The target is the cell differentiation protein rcd1 from Brassicaceae, and the binder is a minibinder of 70 residues.

Target sequence: MIIKRVDDLHNTIPSTFDSTLQNLSTCITHYPETRNRFLKADMPTYFYPLMDINLTDKPLECLRLGALGVIAHMLKLPADTAVVRYLVNTSCLQHCTKAIEIGSTESKTIAVFIINKIMSTGEGLQYCCVLPDRFFFIDGLLKKLLVYLTAMGTPCPSLFNLLVGCYTNLSYKPRTRRGLRRYLPAMLFNGTFACLLAVRLKPSHYCF
Starting binder sequence: DTEKALKILFMMADRNFDYEEIEKLYRSLDKEKREIVKKAAKMQAERGDKALKKIYEFLKKIDKEDEENN

Modelled complex:
């Protein structure tokens, strides 16, 4: 099966389950054939319950992070339409929402990376924007995260840049661009994030 | 303990339905991790996976037995 094959390919890596998740993530990033088999076996849906964890205990947060990491690595290289279609069709965004509401700053960042990568594709952007209710739901999540950033004592450039990227992607649709102009958070324009806006972060700063 | 929950998830994903080993691992889990494992089986059952439906019912039976015993 796919899990056994991944373990076989990485026999030199430590045998802990944390190491197994890291090996899986590396393998699905760099091996399109393995990634495709991973999708066809419905493996990503086994990680959604981990993204949905309601508790904040450190061991459970580590499980959430590991699951988010696996999904994020499916998207880490240039957008694969098969991956995006799969994630859209299995409601991955609902599970990202849970991680955003409950998770650590790192979990929130990885969840927004997943959303941003989906939005960066034509099919993913269409999914986000075709229904007004879905657009408003996503916009609401992004606004909550901007508020979260203002409440932080230290800057989080990775999360901020991903949020800007999400708004940029949404702006490519004419209908949503008009809505964004009317409702885009004033805090993007009033100097609250001036330090972060002055720093150009490369796309590689969004990922681990 | 989280390692045992992950092992059950991977066994289900690999279609390795060793009920004895699943039961042993599952009984060692606390309530929160049992819920994670049950949710994983339930989601697959709802997607039409008959084998995972049987696993889900088995895990519910274990929970009922453990509640009755204490």
């Amino acid at each position: 099966m796919i899990i056994k094959r991944v373990d076989d390919l990485h026999n030199t890596i430590p045998s802990t389950f944390d190491s197994t998740l890291q090996n899986l993530s590396t393998c699905i990033t760099h091996y399109p054939e393995t990634r495709n088999r991973f999708l066809k076996a419905d493996m990503p849906t086994y990680f959604y319950p981990l993204m949905d964890i309601n508790l904040t205990d450190k061991p459970l947060e580590c499980l959430r992070l590991g699951a988010l990491g696996v999904i994020a690595h499916m998207l880490k290289l240039p957008a694969d339409t098969a991956v995006v279609r799969y994630l859209v069709n299995t409601s991955c965004l609902q599970h990202c929402t849970k991680a955003i509401e409950i998770g650590s700053t790192e979990s929130k960042t990885i969840a927004v990376f997943i959303i941003n990568k989906i939005m960066s594709t034509g099919e993913g952007l269409q999914y986000c924007c075709v229904l007004p209710d879905r657009f408003f739901f996503i916009d609401g999540l992004l606004k909550k995260l901007l508020v979260y950033l203002t409440a932080m004592g230290t800057p989080c450039p990775s999360l901020f840049n991903l949020l800007v990227g999400c708004y940029t992607n949404l702006s490519y649709k004419p209908r949503t661009r008009r809505g964004l102009r009317r409702y885009l958070p004033a805090m993007l324009f009033n100097g609250t994030f001036a330090c972060l806006l002055a720093v150009r972060l490369k796309p590689s700063h969004y990922c681990f | 303990d989280t390692e045992k929950a992950l092992k059950i998830l991977f066994m289900m994903a690999d279609r390795n339905f060793d009920y004895e080993e699943i039961e042993k691992l599952y009984r060692s889990l606390d309530k929160e991790k049992r819920e994670i494992v049950k949710k994983a089986a339930k989601m697959q059952a709802e997607r039409g996976d008959k084998a995972l439906k049987k696993i889900y019912e088995f895990l519910k039976k274990i929970d009922k037995e453990d509640e009755e015993n204490n």

Every structure and every outcome below comes from a structure prediction model; no assay has measured any of this binding.

Trial 1: what happens when Lys39, in the middle of the binder's helix 3, becomes leucine, K39L?

Result: K39L comes out far behind in the prediction, so the starting design stays the running best. In that design, the binder's Lys39 lies against the target's Pro49 and Asp52 and forms a salt bridge with Asp52. With leucine, the model no longer settles on a reliable placement, so there are no new contacts to read. A likely reason is that leucine has no charge or polar group to offer the acidic Asp52.

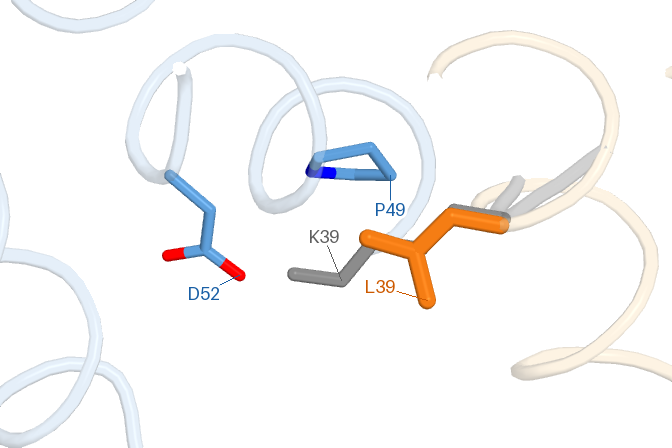
K39L laid onto the earlier design's pose, with the old side chain in gray, the new one in orange and the target's Pro49 and Asp52 in blue. Throughout, dashed lines are the polar contacts of just the one model drawn; the text follows the consensus of the predictions, so the two can differ.

Trial 2: what happens when Lys7, in the binder's helix 1, becomes methionine, K7M?

Result: K7M is strongly disfavored by the calculation, and the starting design is kept. Lys7 has no lasting contact with the target to lose, and the methionine version gives no dependable pose. The contacts therefore don't explain the size of this drop. The trial does show that a position away from the interface can still matter to the prediction.

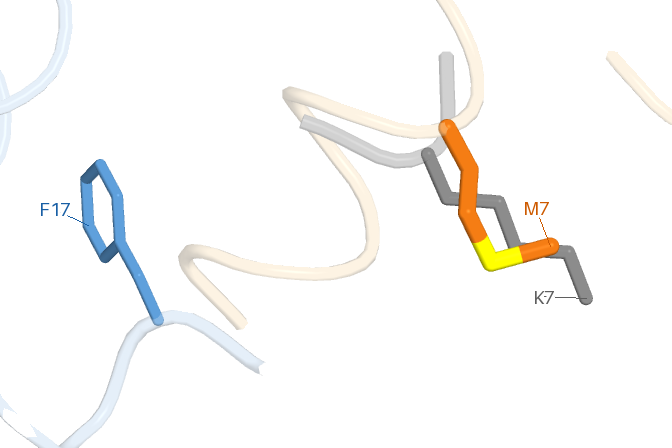
K7M in helix 1 of the binder, shown with the target's Phe17.

Trial 3: what happens when Met43, further along the binder's helix 3, becomes phenylalanine, M43F?

Result: predicted affinity falls sharply, and the running best is unchanged. Met43 sits against the target's Tyr48 and Pro49. Phe43 gives up both and rests on the target's Thr45 instead, while the binder's Met12 picks up a contact with the target's Tyr46. The rigid aromatic ring probably fits this spot less well than the flexible methionine, and the new contact at Met12 doesn't make up for it.

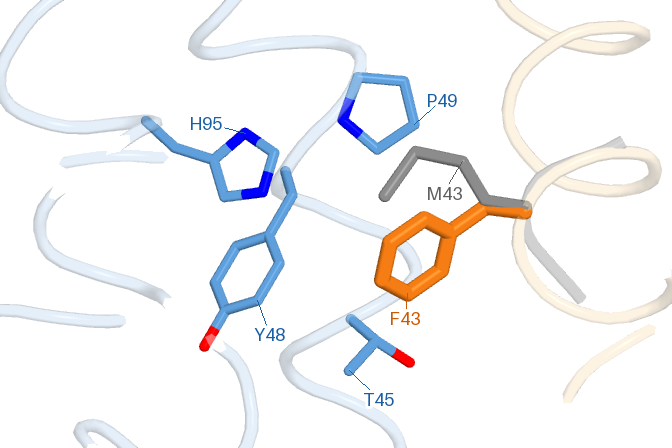
M43F in helix 3 of the binder, with the target's Thr45, Tyr48, Pro49 and His95.

Trial 4: what happens when Glu3, near the start of the binder's helix 1, becomes methionine, E3M?

Result: E3M is expected to reduce affinity, and it is not carried forward. On contacts alone, this is a surprise. Glu3 only grazes the target's Phe17, whereas Met3 lies firmly against it, and the binder's Met12 also gains the target's Tyr46. The listed contacts don't account for the loss; they only show that added greasy contact is no guarantee of a better prediction.

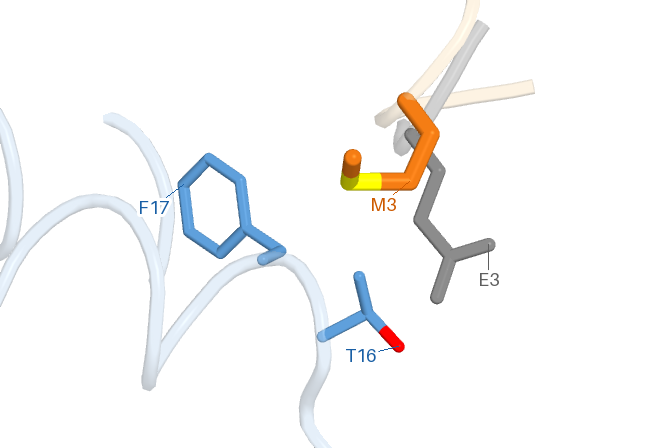
E3M at the start of the binder's helix 1, with the target's Thr16 and Phe17.

Trial 5: what happens when Ala40, in the binder's helix 3, becomes aspartate, A40D?

Result: A40D falls far behind in the prediction, leaving the starting design in place. The small Ala40 rests on the target's Pro49. Once aspartate replaces it, the model finds no placement it can stand behind. Putting a negative charge where a small nonpolar side chain meets a proline is a plausible cause.

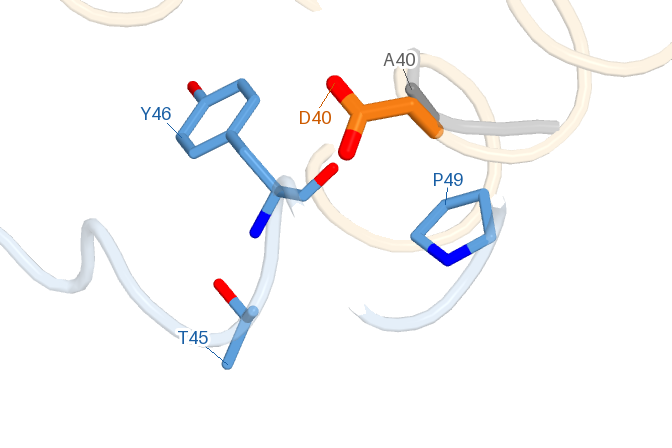
A40D laid onto the earlier design's pose, with the target's Thr45, Tyr46 and Pro49.

Trial 6: what happens when Lys39 in the binder's helix 3 becomes tyrosine, K39Y?

Result: K39Y is favored by the calculation and becomes the new running best. Lys39 touches the target's Pro49 and Asp52 and holds Asp52 through a salt bridge. Tyr39 keeps both neighbors and trades the salt bridge for a hydrogen bond to Asp52, and the binder's Met43 gains a contact with the target's His95. Tyrosine probably suits the site because it pairs an aromatic surface for the proline with a polar group for the aspartate, which the leucine of trial 1 lacks.

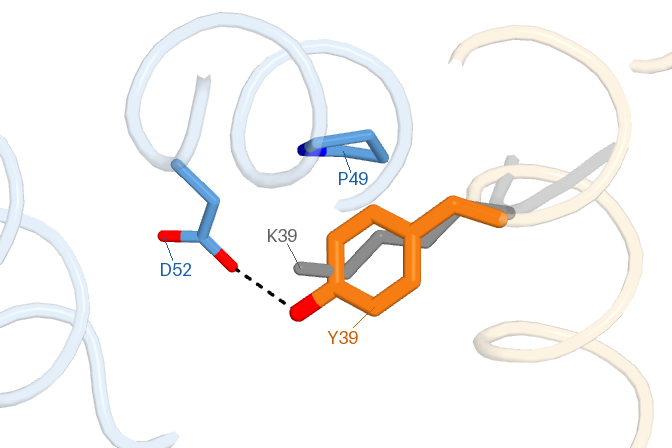
K39Y in helix 3 of the binder, with the target's Pro49 and Asp52.

Trial 7: what happens when Ala5, in the binder's helix 1, becomes leucine, A5L?

Result: predicted affinity increases, and A5L joins K39Y in the running best. Ala5 makes no lasting contact with the target, but Leu5 reaches the target's Leu63. The neighboring Leu6 of the binder also gains the target's Leu21. The larger nonpolar side chain likely helps by covering more of a nonpolar patch.

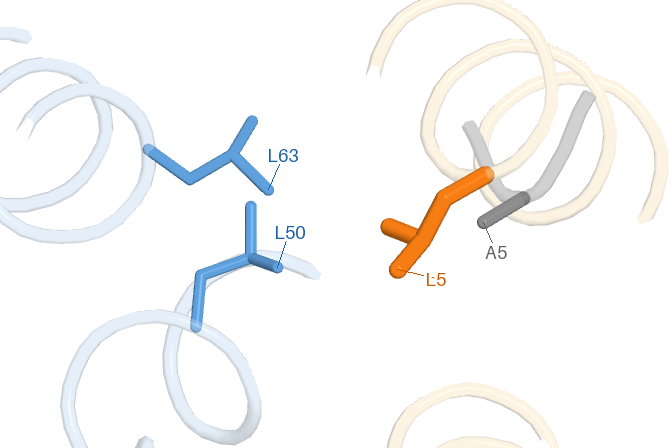
A5L in helix 1 of the binder, with the target's Leu50 and Leu63.

Trial 8: what happens when Leu9, in the binder's helix 1, becomes tyrosine, L9Y?

Result: L9Y is heavily disfavored by the calculation, and the running best stands. Leu9 rests on the target's Leu50. Tyr9 keeps that contact and adds the target's Tyr46, so a simple contact list would point the other way. One possible reason is that the bulkier, more polar tyrosine is a poor match for a place where leucine meets leucine.

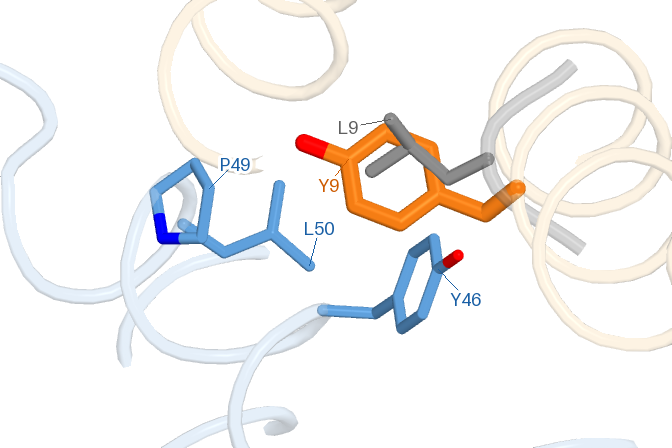
L9Y in helix 1 of the binder, with the target's Tyr46, Pro49 and Leu50.

Trial 9: what happens when Ala13, toward the end of the binder's helix 1, becomes valine, A13V?

Result: A13V comes out behind in the prediction and is dropped. Ala13 touches the target's Met43 and Tyr46; Val13 keeps both and adds the target's Ile2. Elsewhere the binder's contacts shift. Leu6 loses the target's Leu21, Leu9 loses Leu50, and Phe10 swaps Phe47 for Phe17, while Ile36 gains Leu60 and Met43 gains Tyr48. The extra bulk may push helix 1 away from a better fit.

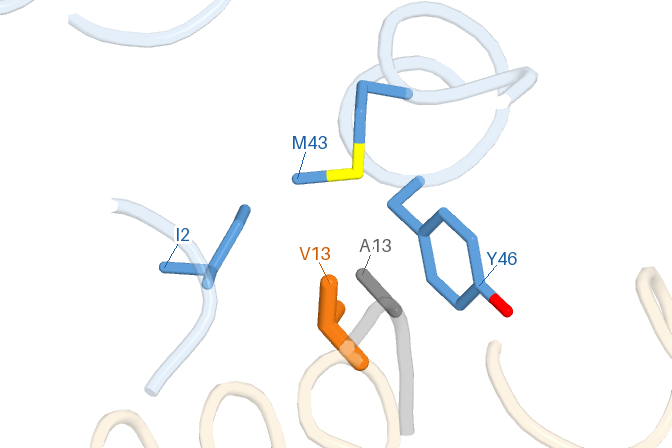
A13V in helix 1 of the binder, with the target's Ile2, Met43 and Tyr46.

Trial 10: what happens when Arg47, in the binder's helix 3, becomes lysine, R47K?

Result: predicted affinity is essentially unchanged, so the running best keeps its arginine. Arg47 forms a salt bridge with the target's Asp42 and lies against the target's Thr45. Lys47 retains the salt bridge and makes a hydrogen bond to Thr45. Both side chains are long and positively charged, which probably explains why the swap is close to neutral.

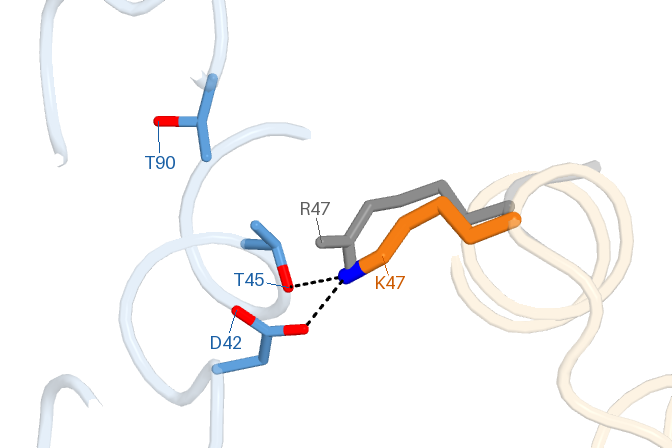
R47K in helix 3 of the binder, with the target's Asp42, Thr45 and Thr90.

Trial 11: what happens when Tyr39, now in the binder's helix 3, becomes methionine, Y39M?

Result: Y39M is expected to reduce affinity, and the tyrosine stays. Tyr39 touches the target's Pro49 and Asp52 and hydrogen-bonds to Asp52, but Met39 holds on to Pro49 alone. The binder's Ile36 gains the target's Leu50, while its Arg47 loses Thr45. As with leucine in trial 1, the likely problem is a nonpolar side chain that cannot satisfy the aspartate.

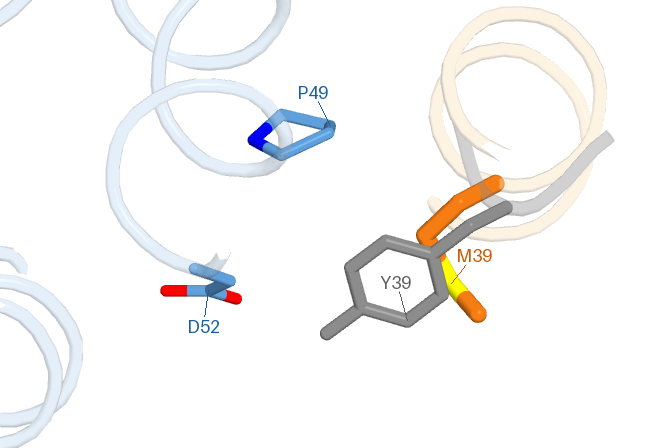
Y39M in helix 3 of the binder, with the target's Pro49 and Asp52.

Trial 12: what happens when Ala13 in the binder's helix 1 becomes proline and Ala40 in its helix 3 becomes asparagine, A13P + A40N?

Result: the pair lands far behind in the prediction, and neither mutation is kept. Ala13 had rested on the target's Met43 and Tyr46, and Ala40 on its Pro49; the double variant yields no trustworthy pose. Proline tends to disrupt helices, and asparagine brings polarity to a nonpolar contact, so either could contribute. Because they were tried together, the blame cannot be divided.

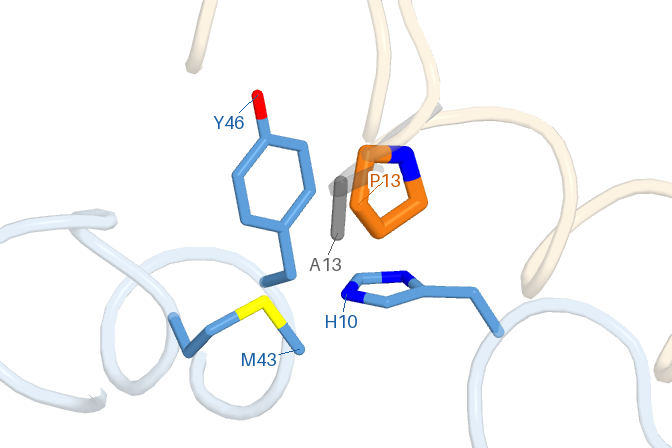
A13P in helix 1 of the binder, with the target's His10, Met43 and Tyr46.

Trial 13: what happens when Leu5 in the binder's helix 1 becomes tyrosine and Lys33 in its helix 3 becomes methionine, L5Y + K33M?

Result: predicted affinity decreases by a wide margin, and the running best is retained. Leu5 had rested on the target's Leu63; Tyr5 turns to the target's Leu50 instead. Lys33 had only brushed the target's Leu60, while Met33 takes up a contact with Leu63. The binder's Leu9 also gains the target's Tyr46. The contacts are rearranged rather than lost, so they don't clearly explain the result, and the two mutations cannot be separated.

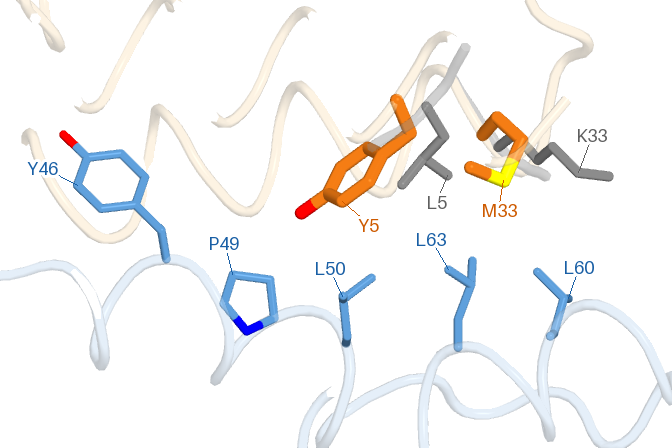
L5Y and K33M on the binder, with the target's Tyr46, Pro49, Leu50, Leu60 and Leu63.

Trial 14: what happens when Thr2, at the start of the binder's helix 1, becomes aspartate, T2D?

Result: T2D is disfavored by the calculation, and threonine remains. Both side chains touch the target's Phe17 and Leu63, and the binder even gains two contacts nearby, Glu3 with the target's Thr16 and Leu6 with its Thr20. What changes is the character of the side chain: a negative charge now sits against two nonpolar residues, which is a reasonable explanation for the loss.

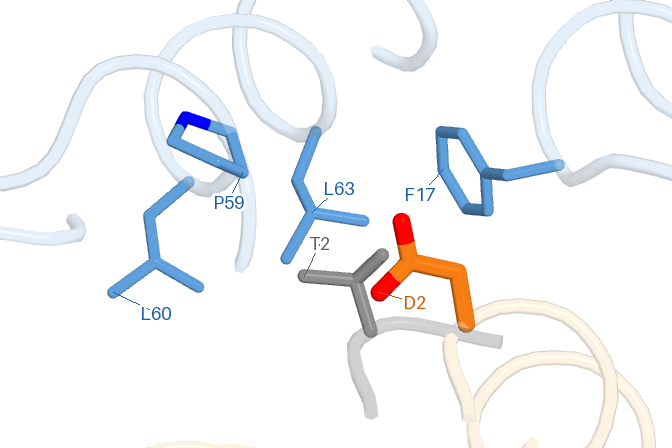
T2D at the start of the binder's helix 1, with the target's Phe17, Pro59, Leu60 and Leu63.

Trial 15: what happens when Met12 in the binder's helix 1 becomes tryptophan and Gln44 in its helix 3 becomes histidine, M12W + Q44H?

Result: the pair comes out ahead in the prediction and becomes the new running best. Met12 had only skimmed the target's Tyr46, but Trp12 sits squarely against it. Gln44 had hydrogen-bonded to the target's Thr45 and touched Tyr46; His44 bonds to the backbone of Thr45 and touches both residues. The binder's Arg47 gives up its salt bridge with the target's Asp42 for a hydrogen bond to the backbone of Thr90. More aromatic surface around Tyr46 may be what helps, though the trial can't say which mutation matters more.

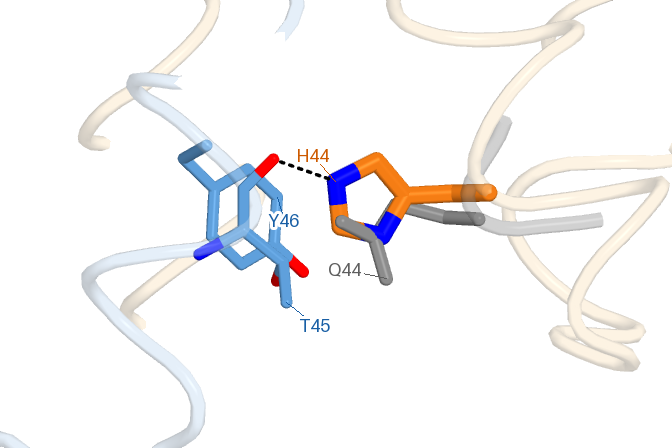
Q44H in helix 3 of the binder, with the target's Thr45 and Tyr46.

Trial 16: what happens when Tyr39 in the binder's helix 3 becomes valine, Y39V?

Result: Y39V trails far behind in the prediction and is not adopted. Tyr39 had touched the target's Pro49 and Asp52, with a hydrogen bond to Asp52. Val39 keeps no lasting contact with the target, and the binder's Leu6 also loses Leu63. Valine is probably too short to cover the proline, and it has nothing polar to offer the aspartate.

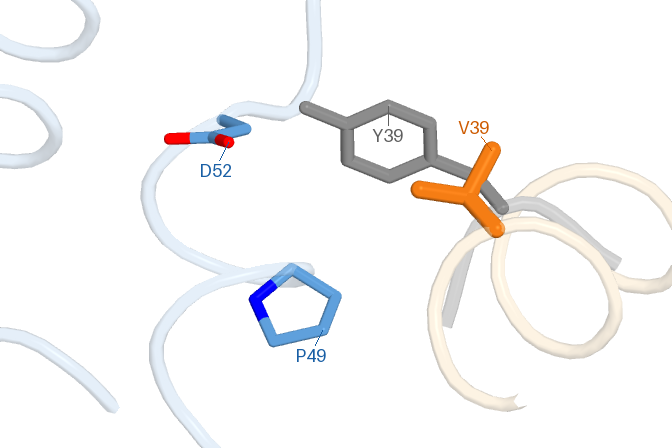
Y39V in helix 3 of the binder, with the target's Pro49 and Asp52.

The overall best is therefore the design from trial 15, which carries K39Y, A5L, M12W and Q44H. Its predicted affinity is far above that of the starting design.

Final binder sequence: DTEKLLKILFMWADRNFDYEEIEKLYRSLDKEKREIVKYAAKMHAERGDKALKKIYEFLKKIDKEDEENN

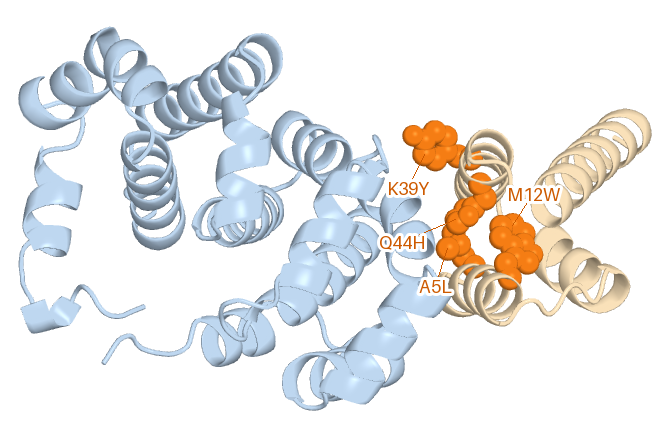
The whole final complex, with the target in pale blue, the binder in pale orange and the side chains that differ from the start as orange spheres.

What does this target want from a binder? The predictions favor two helices with different jobs. Helix 1 supplies nonpolar side chains: Leu5 and Leu6 for the target's Leu63, Leu9 for its Leu50, and Phe10 for its Met43 and Phe47. Leu6 and Phe10 were never mutated, so their importance is inferred from contacts alone. Tyrosine does badly at position 9, and aspartate does at position 2.

Helix 3 needs a more mixed surface. Position 39 calls for a side chain that covers the target's Pro49 and also answers Asp52; tyrosine does best, lysine is second to it, and leucine, methionine and valine all lose ground. Position 40 favors a small alanine over aspartate, position 43 favors methionine over phenylalanine, and position 47 accepts either arginine or lysine. Around the target's Tyr46, Trp12 and His44 are favored as a pair, while Ala13 is best left small. Finally, more contacts do not always mean a better prediction: E3M, L9Y and A13V all add some and still fall behind.